User: The target is UspA from Clostridiaceae: MKKDKNIMVCVTQQKTCERLIKKGKELKDKIDGELHVVHVAREDENFLGNSKQADAIEYLYGISKSVGADMTVLRSNDVCAAITKFATENGVGHIVLGEPPKGCQQESIVDLLKESMKDVNFYLVS

The starting antibody Fv, with heavy (HC) and light (LC) chains each numbered sequentially, is: VH: QVQLVQSGAEVKKPGASVKVSCKASGYTFTDYSINWVRQAPGQGLEWMGEILRKNDKTYYDEKFQGRVTMTRDTSISTAYMELSRLRSDDTAVYYCARIGGNYPLTFAYWGQGTTVTVSS VL: DIQMTQSPSFLSASVGDRVTITCRASQSFQNNFAWYQQKPEKAPKRLIYKISNLDSGVPSRFSGSGSGTEFTLTISSLQPEDFATYYCQQAYISYSTFGQGTKLEIK

This is the structural model for those sequences.
Amino acid sequence: MKKDKNIMVCVTQQKTCERLIKKGKELKDKIDGELHVVHVAREDENFLGNSKQADAIEYLYGISKSVGADMTVLRSNDVCAAITKFATENGVGHIVLGEPPKGCQQESIVDLLKESMKDVNFYLVS
Amino acid sequence: QVQLVQSGAEVKKPGASVKVSCKASGYTFTDYSINWVRQAPGQGLEWMGEILRKNDKTYYDEKFQGRVTMTRDTSISTAYMELSRLRSDDTAVYYCARIGGNYPLTFAYWGQGTTVTVSS
Amino acid sequence: DIQMTQSPSFLSASVGDRVTITCRASQSFQNNFAWYQQKPEKAPKRLIYKISNLDSGVPSRFSGSGSGTEFTLTISSLQPEDFATYYCQQAYISYSTFGQGTKLEIK
């Protein structure tokens, strides 16, 4: 049932991540899989104390519903591990991400995810 | 087992249109997109566009926007590519191609090609 | 528009040689990358998908590698049937691009 055909879109607490969800929908129109939108929040994060972040998450939830996607907020201080676990448990074979900030000198989350999941297809959106 | 069989060679004059067909067999036609790629004589491969497996949504390379139309008839498992306002530099072999199962962006299966010659 | 540049465009080599073909992308979209072999008057055949995975039936003398904007196809010991034109492809959700090709001929 949960084959490696499902699609995950990784979003942050920014309304501009709507573009990533829309790209995930474009990919869903190309392949037959369930579309998941995932945000990983730190374990101590309190959305009630930041109305802009809460508004962004609520906005992205609405966008996700409009394209037939499930949206999940994961709580973890290890983003790579959380994404890897979710992907494995939900038969995810395709991950849509935003491009890392240019000028980053540290190993990016994208590079870590690629090492963690060598059979998964990654789609970077500018 | 998977087969893509294309229509035969065409000779056209500048300004005309051509419509190439690609009949699929060996799989469920609506499970996969069809891509179109052309190759001018002595030249490389050039991606033209794609028609998606559902809703007939298309993506076209901007070089062909406004001149190319990709369609399909699912009742006969056939995809079509039409190129209008032909020029001599549209002379090429036109291929249809199907994406792979678990890697949906690159082309595991190809048609045999259709030669289109545009000459005055 | 994303551009793919292969080098060399033309390569002359002998049976048994090790050859490397390089493809450079104008932007870094790495995982959706493939290599194709095309013999005269035939459709292309995919050799490698997802940078380094061999397609079924492709001999182990072929290998792919790369990251960022640079990718390579290596043939460790050329055989007579390997003389062909090779193309790289970088594929994206809504579009795809090919390199201009590398023609590999017998010396």

Advisor: All structures and outcomes here are computed predictions, untested by experiment.

User: Does HC R53A bring about stronger binding than the starting design?

Advisor: No, predicted binding is about the same. In CDR-H2, the arginine forms a salt bridge with target D32 and hydrogen bonds to the backbone of target K30 and I31. Alanine gives these up, but HC K54 and N55 gain hydrogen bonds to target D29, which may compensate.

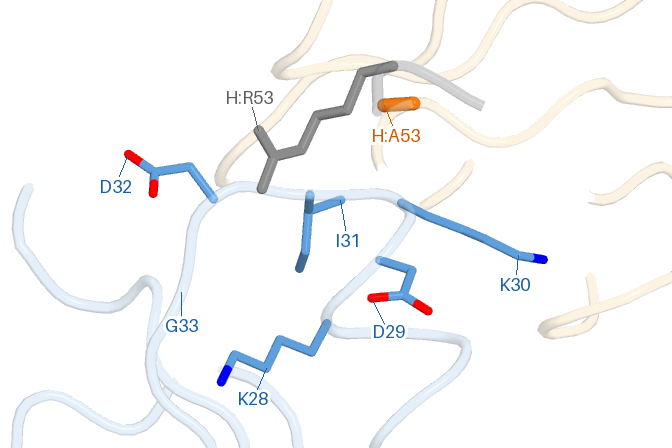
HC R53A beside target K28 through G33, with the old side chain gray, the new one orange and target residues blue. These views use one predicted model apiece and draw its polar contacts as dashes; the discussion ignores those that don't recur across predictions.

User: Consider HC S33Q. Does it raise, lower or preserve binding?

Advisor: It lowers predicted binding. This CDR-H1 serine only grazes target K30, and with glutamine the complex cannot be placed reliably. The longer side chain may not fit, though there are no dependable contacts to show it.

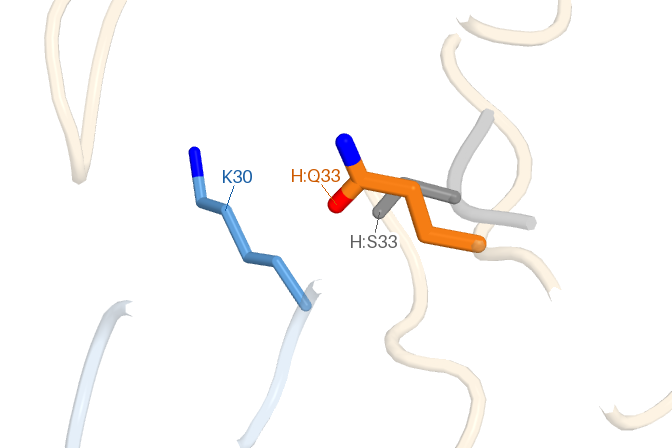
HC S33Q near target K30.

User: Does LC S28Y leave the target bound more firmly?

Advisor: No, less firmly, according to the prediction. The serine lies in CDR-L1, just within reach of target E99. The tyrosine variant has no trustworthy binding arrangement, so excess bulk is only a possible cause.

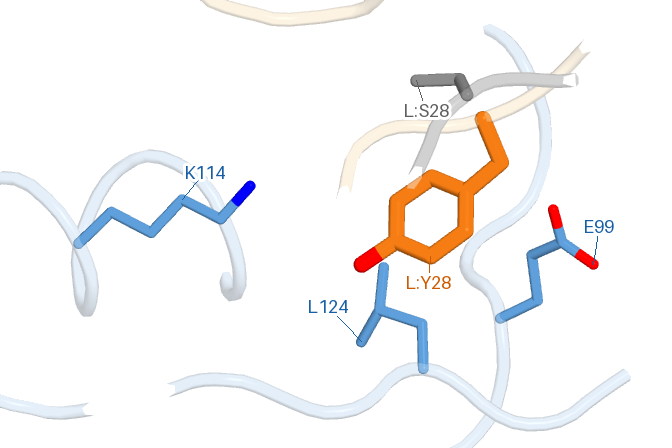
LC S28Y with target E99, K114 and L124.

User: Does HC N102Y strengthen binding?

Advisor: No, modelled binding roughly matches the start. Either residue at this CDR-H3 position hydrogen-bonds to target N121 through its backbone. The ring also rests against target M1 and K2, but chain ends are often mobile, which may explain why that adds little.

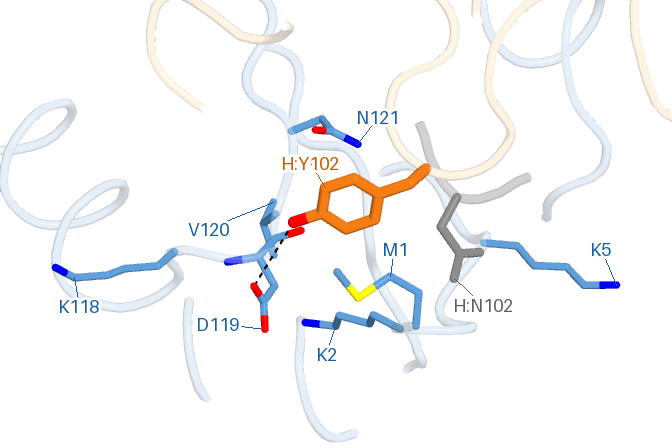
HC N102Y with target M1, K2 and N121.

User: Does HC S33N raise, lower or preserve binding?

Advisor: It preserves predicted binding, so the start remains the best design so far. Like serine, asparagine only brushes target K30. Elsewhere, gains such as a salt bridge from HC K54 to target D32 seem to offset losses such as the HC N102 backbone bond to target N121. Being shorter than glutamine may make asparagine easier to accommodate.

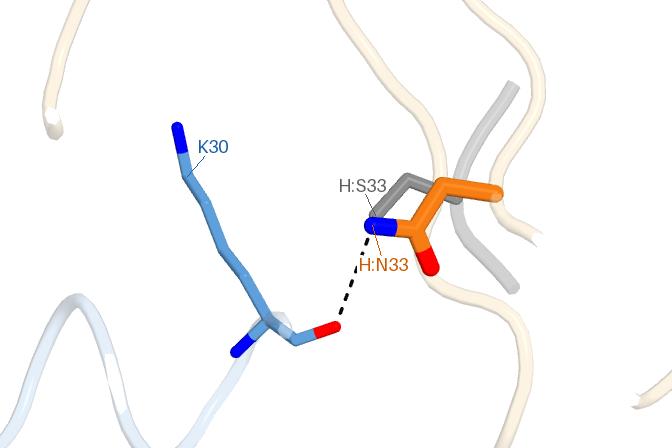
HC S33N near target K30.

User: I'm curious whether HC P104S holds the target more firmly.

Advisor: Yes, far more firmly in the prediction, and this variant becomes the best design so far. The CDR-H3 proline lies against target I31 and H94, whereas serine makes no lasting contact. Its neighbours take over: HC N102 now meets target I31 and bonds through its backbone to target H94, while HC Y103 inherits the backbone bond to target N121. Removing proline's rigid ring probably lets the loop settle more favorably.

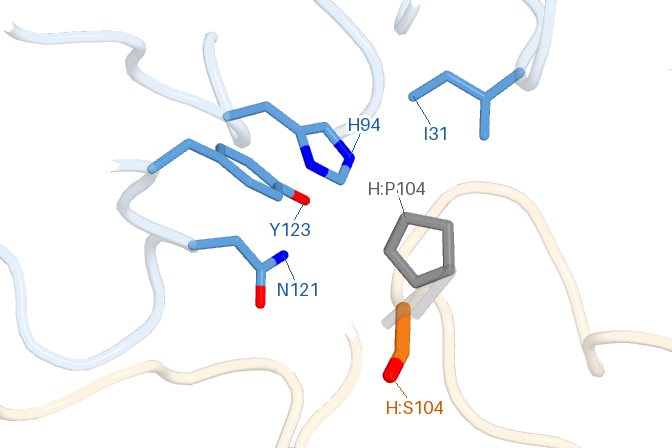
HC P104S with target I31, H94, N121 and Y123.

User: Does adding LC F29V give stronger binding than the best design so far?

Advisor: Yes, stronger binding is predicted, and the mutation is kept. The CDR-L1 phenylalanine leans on target K114, while valine has no persistent partner. Nearby, LC N31 gains a hydrogen bond to the backbone of target F122, suggesting that the smaller side chain helps the loop approach that strand.

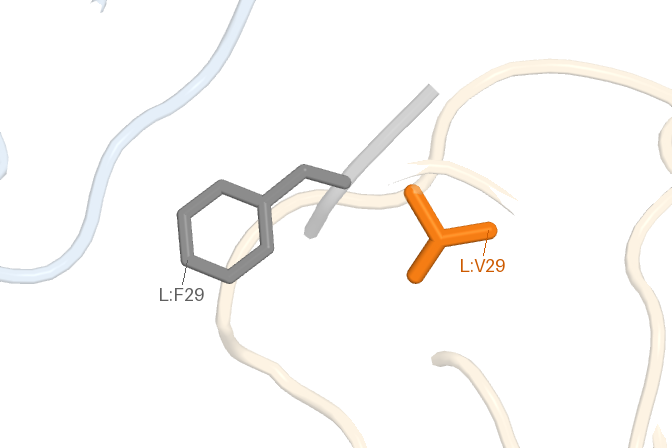
LC F29V, with the old binder laid onto the new pose and no target residue close enough to draw.

User: Consider LC K50R. What happens to binding?

Advisor: Computed binding is essentially preserved, and the variant is not adopted. In CDR-L2, lysine touches target D119 and hydrogen-bonds to its backbone. Arginine keeps the positive charge beside that aspartate but bonds to target N121 instead, apparently an even trade.

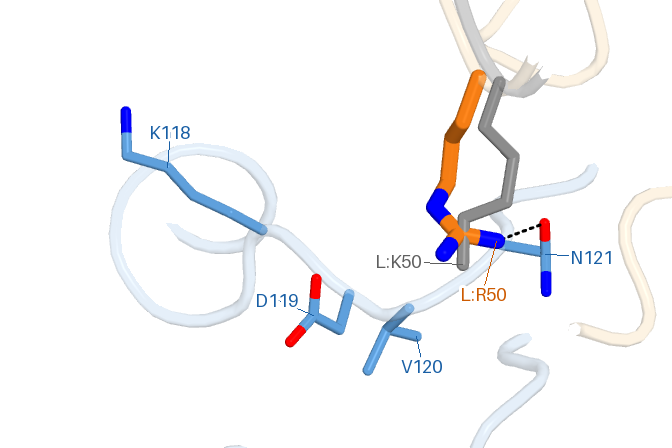
LC K50R beside target K118 through N121.

User: Is the target bound more firmly with HC L105D?

Advisor: No, it is predicted to be bound far less firmly. This CDR-H3 leucine sits against target K30 and Y123, and the aspartate variant yields no reliable pose. An aromatic ring and a lysine's hydrocarbon stem suit a nonpolar partner, so burying a carboxylate there is probably costly.

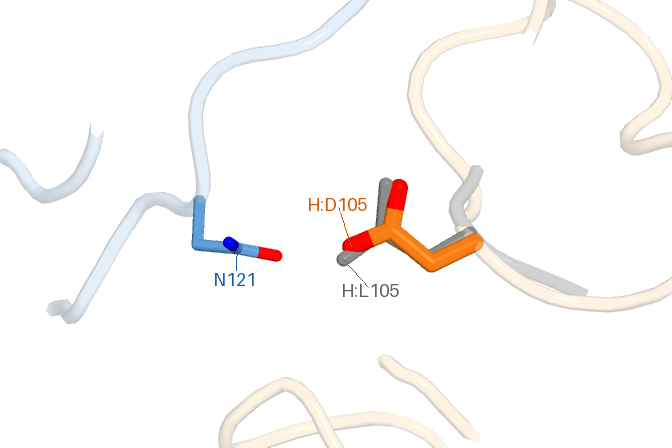
HC L105D with target N121, the old binder laid onto the new pose.

User: Does HC S104A bring about stronger binding?

Advisor: No, predicted binding weakens, so serine stays. Both residues only skim target N121, and the contacts do not explain the difference. The hydroxyl may support the loop's shape or solvation, in which case serine offers more than the absence of proline.

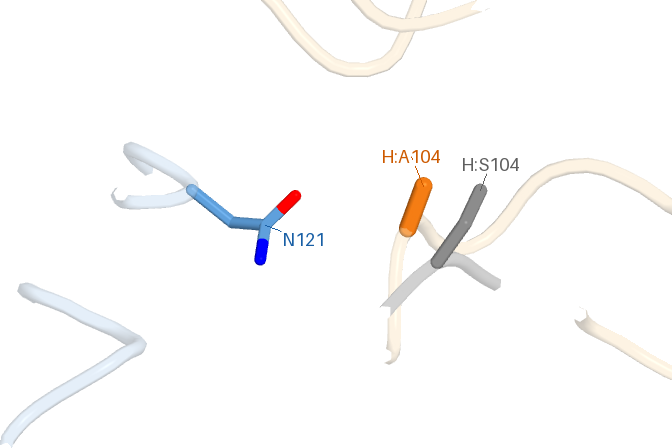
HC S104A near target N121.

User: Take HC R53P. Does it raise, lower or preserve binding?

Advisor: It lowers modelled binding sharply. Arginine's salt bridge to target D32 and its bonds to the backbone of target K28 and I31 disappear, and proline keeps no stable contact. HC K54 picks up a salt bridge to target D32, without rescuing the variant. Since alanine is tolerated in the starting design, proline's constraint on the CDR-H2 backbone is a likelier cause than lost charge alone.

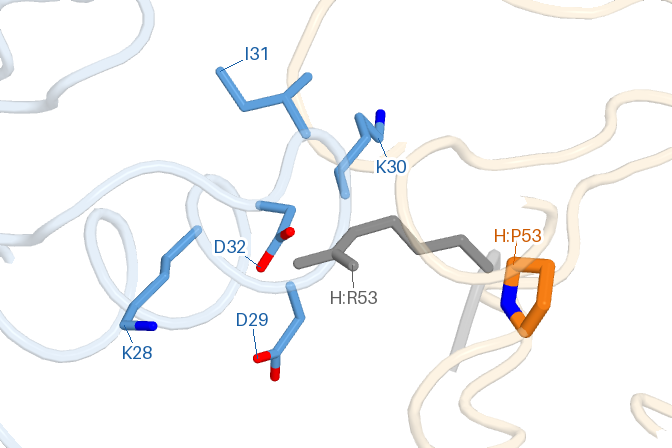
HC R53P beside target K28 through D32.

User: I'm curious whether HC L52V together with LC K50R leaves the target bound more firmly.

Advisor: Yes, more firmly by prediction, and both are carried forward. HC V52 keeps leucine's contact with target D29 and adds target K30, while HC L105 shifts from target K30 to L27. LC R50 forms a salt bridge with target D119, and its hydrogen bond goes to the backbone of target K118 rather than D119. Because LC K50R alone changes little, HC L52V appears to matter, either by itself or in concert with the arginine. The shorter valine may seat CDR-H2 better against the target helix.

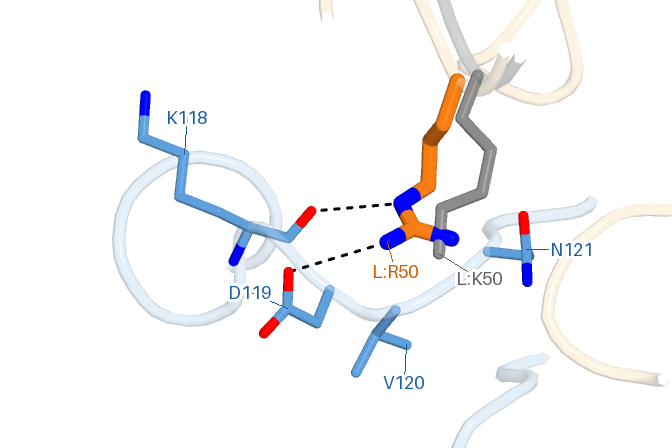
LC K50R in the paired variant, beside target K118 through N121.

User: Do LC V29E and LC Q30L together strengthen binding?

Advisor: No, computed binding weakens. LC position 29 hardly reaches target K114 as either valine or glutamate. LC L30 lies along target F122, Y123 and L124 but lacks glutamine's hydrogen bond to target K114. The bonds from LC N32 to target N121 and from LC R50 to the target K118 backbone also vanish. Losing these polar links may explain the decline, though neither mutation can be blamed separately.

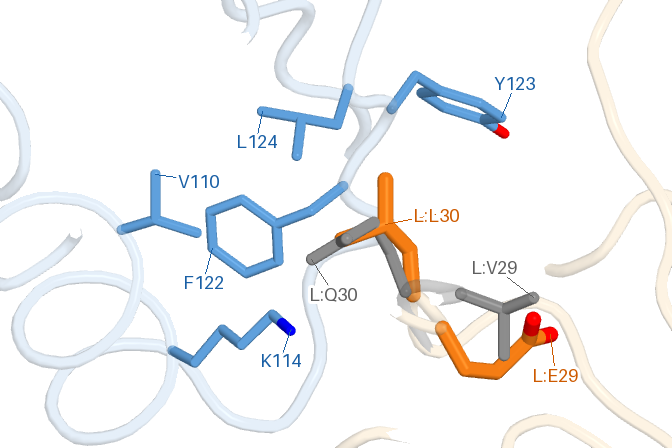
LC V29E and LC Q30L with target V110, K114 and F122 through L124.

User: Consider HC R53Y. Does binding rise, fall or hold?

Advisor: It falls steeply in the prediction. Tyrosine spreads over target D29 through D32 and replaces the salt bridge to D32 with a hydrogen bond. Meanwhile, HC V52 loses target K30 and HC K54 loses target D29. New contacts appear too, including a salt bridge from HC K57 to target D29, so the size of the drop is not fully explained. Given the tolerance for alanine, the bulky ring may be unsettling the loop.

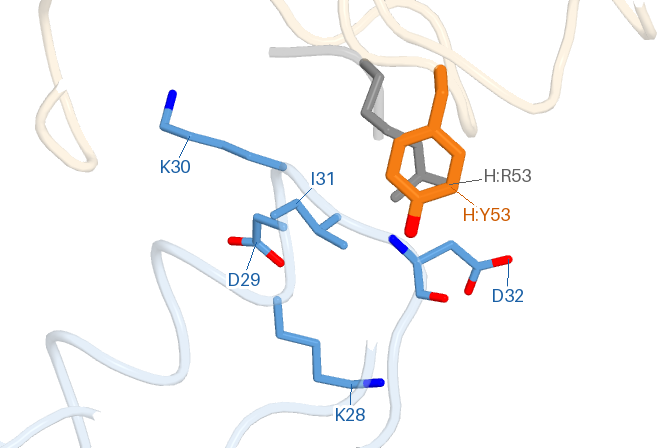
HC R53Y beside target K28 through D32.

User: Which design is best overall?

Advisor: The variant with HC L52V, HC P104S, LC F29V and LC K50R, which is predicted to bind far better than the start and has a confidently modelled interface.

Its sequence is: VH: QVQLVQSGAEVKKPGASVKVSCKASGYTFTDYSINWVRQAPGQGLEWMGEIVRKNDKTYYDEKFQGRVTMTRDTSISTAYMELSRLRSDDTAVYYCARIGGNYSLTFAYWGQGTTVTVSS VL: DIQMTQSPSFLSASVGDRVTITCRASQSVQNNFAWYQQKPEKAPKRLIYRISNLDSGVPSRFSGSGSGTEFTLTISSLQPEDFATYYCQQAYISYSTFGQGTKLEIK

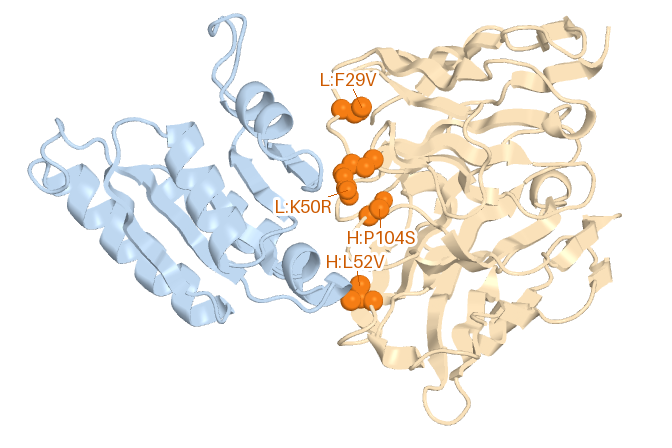
The whole final complex, with the target pale blue, the binder pale orange and side chains that differ from the start as orange spheres.

User: What does this target want from a binder?

Advisor: The predictions favor a binder that spans the target helix from K23 to I31 and the target strand from N121 to L124. Nonpolar side chains at HC L105 and LC I93 link the two by contacting target L27 and Y123. Along the helix and just beyond it, acidic HC E50 pairs with target K30, HC Y59 hydrogen-bonds to target E26, and compact HC V52 meets target D29 and K30. HC R53 pairs with target D32, although that salt bridge seems dispensable in the starting design.

The strand side favors hydrogen bonding. The backbones of HC N102 and Y103 engage target H94 and N121, while LC N31, N32 and Y92 bond along target V120 to L124. Polar LC Q30 reaches target K114, and a basic residue at LC 50 suits target D119. Positions with little direct contact matter as well: serine is preferred to proline or alanine at HC 104, and valine to phenylalanine at LC 29.

The predictions argue against aspartate at HC 105, proline or tyrosine at HC 53, glutamine at HC 33, tyrosine at LC 28, and LC V29E combined with Q30L. On this surface, they favor side chains that appear to let the loops settle over larger ones that merely touch more of the target.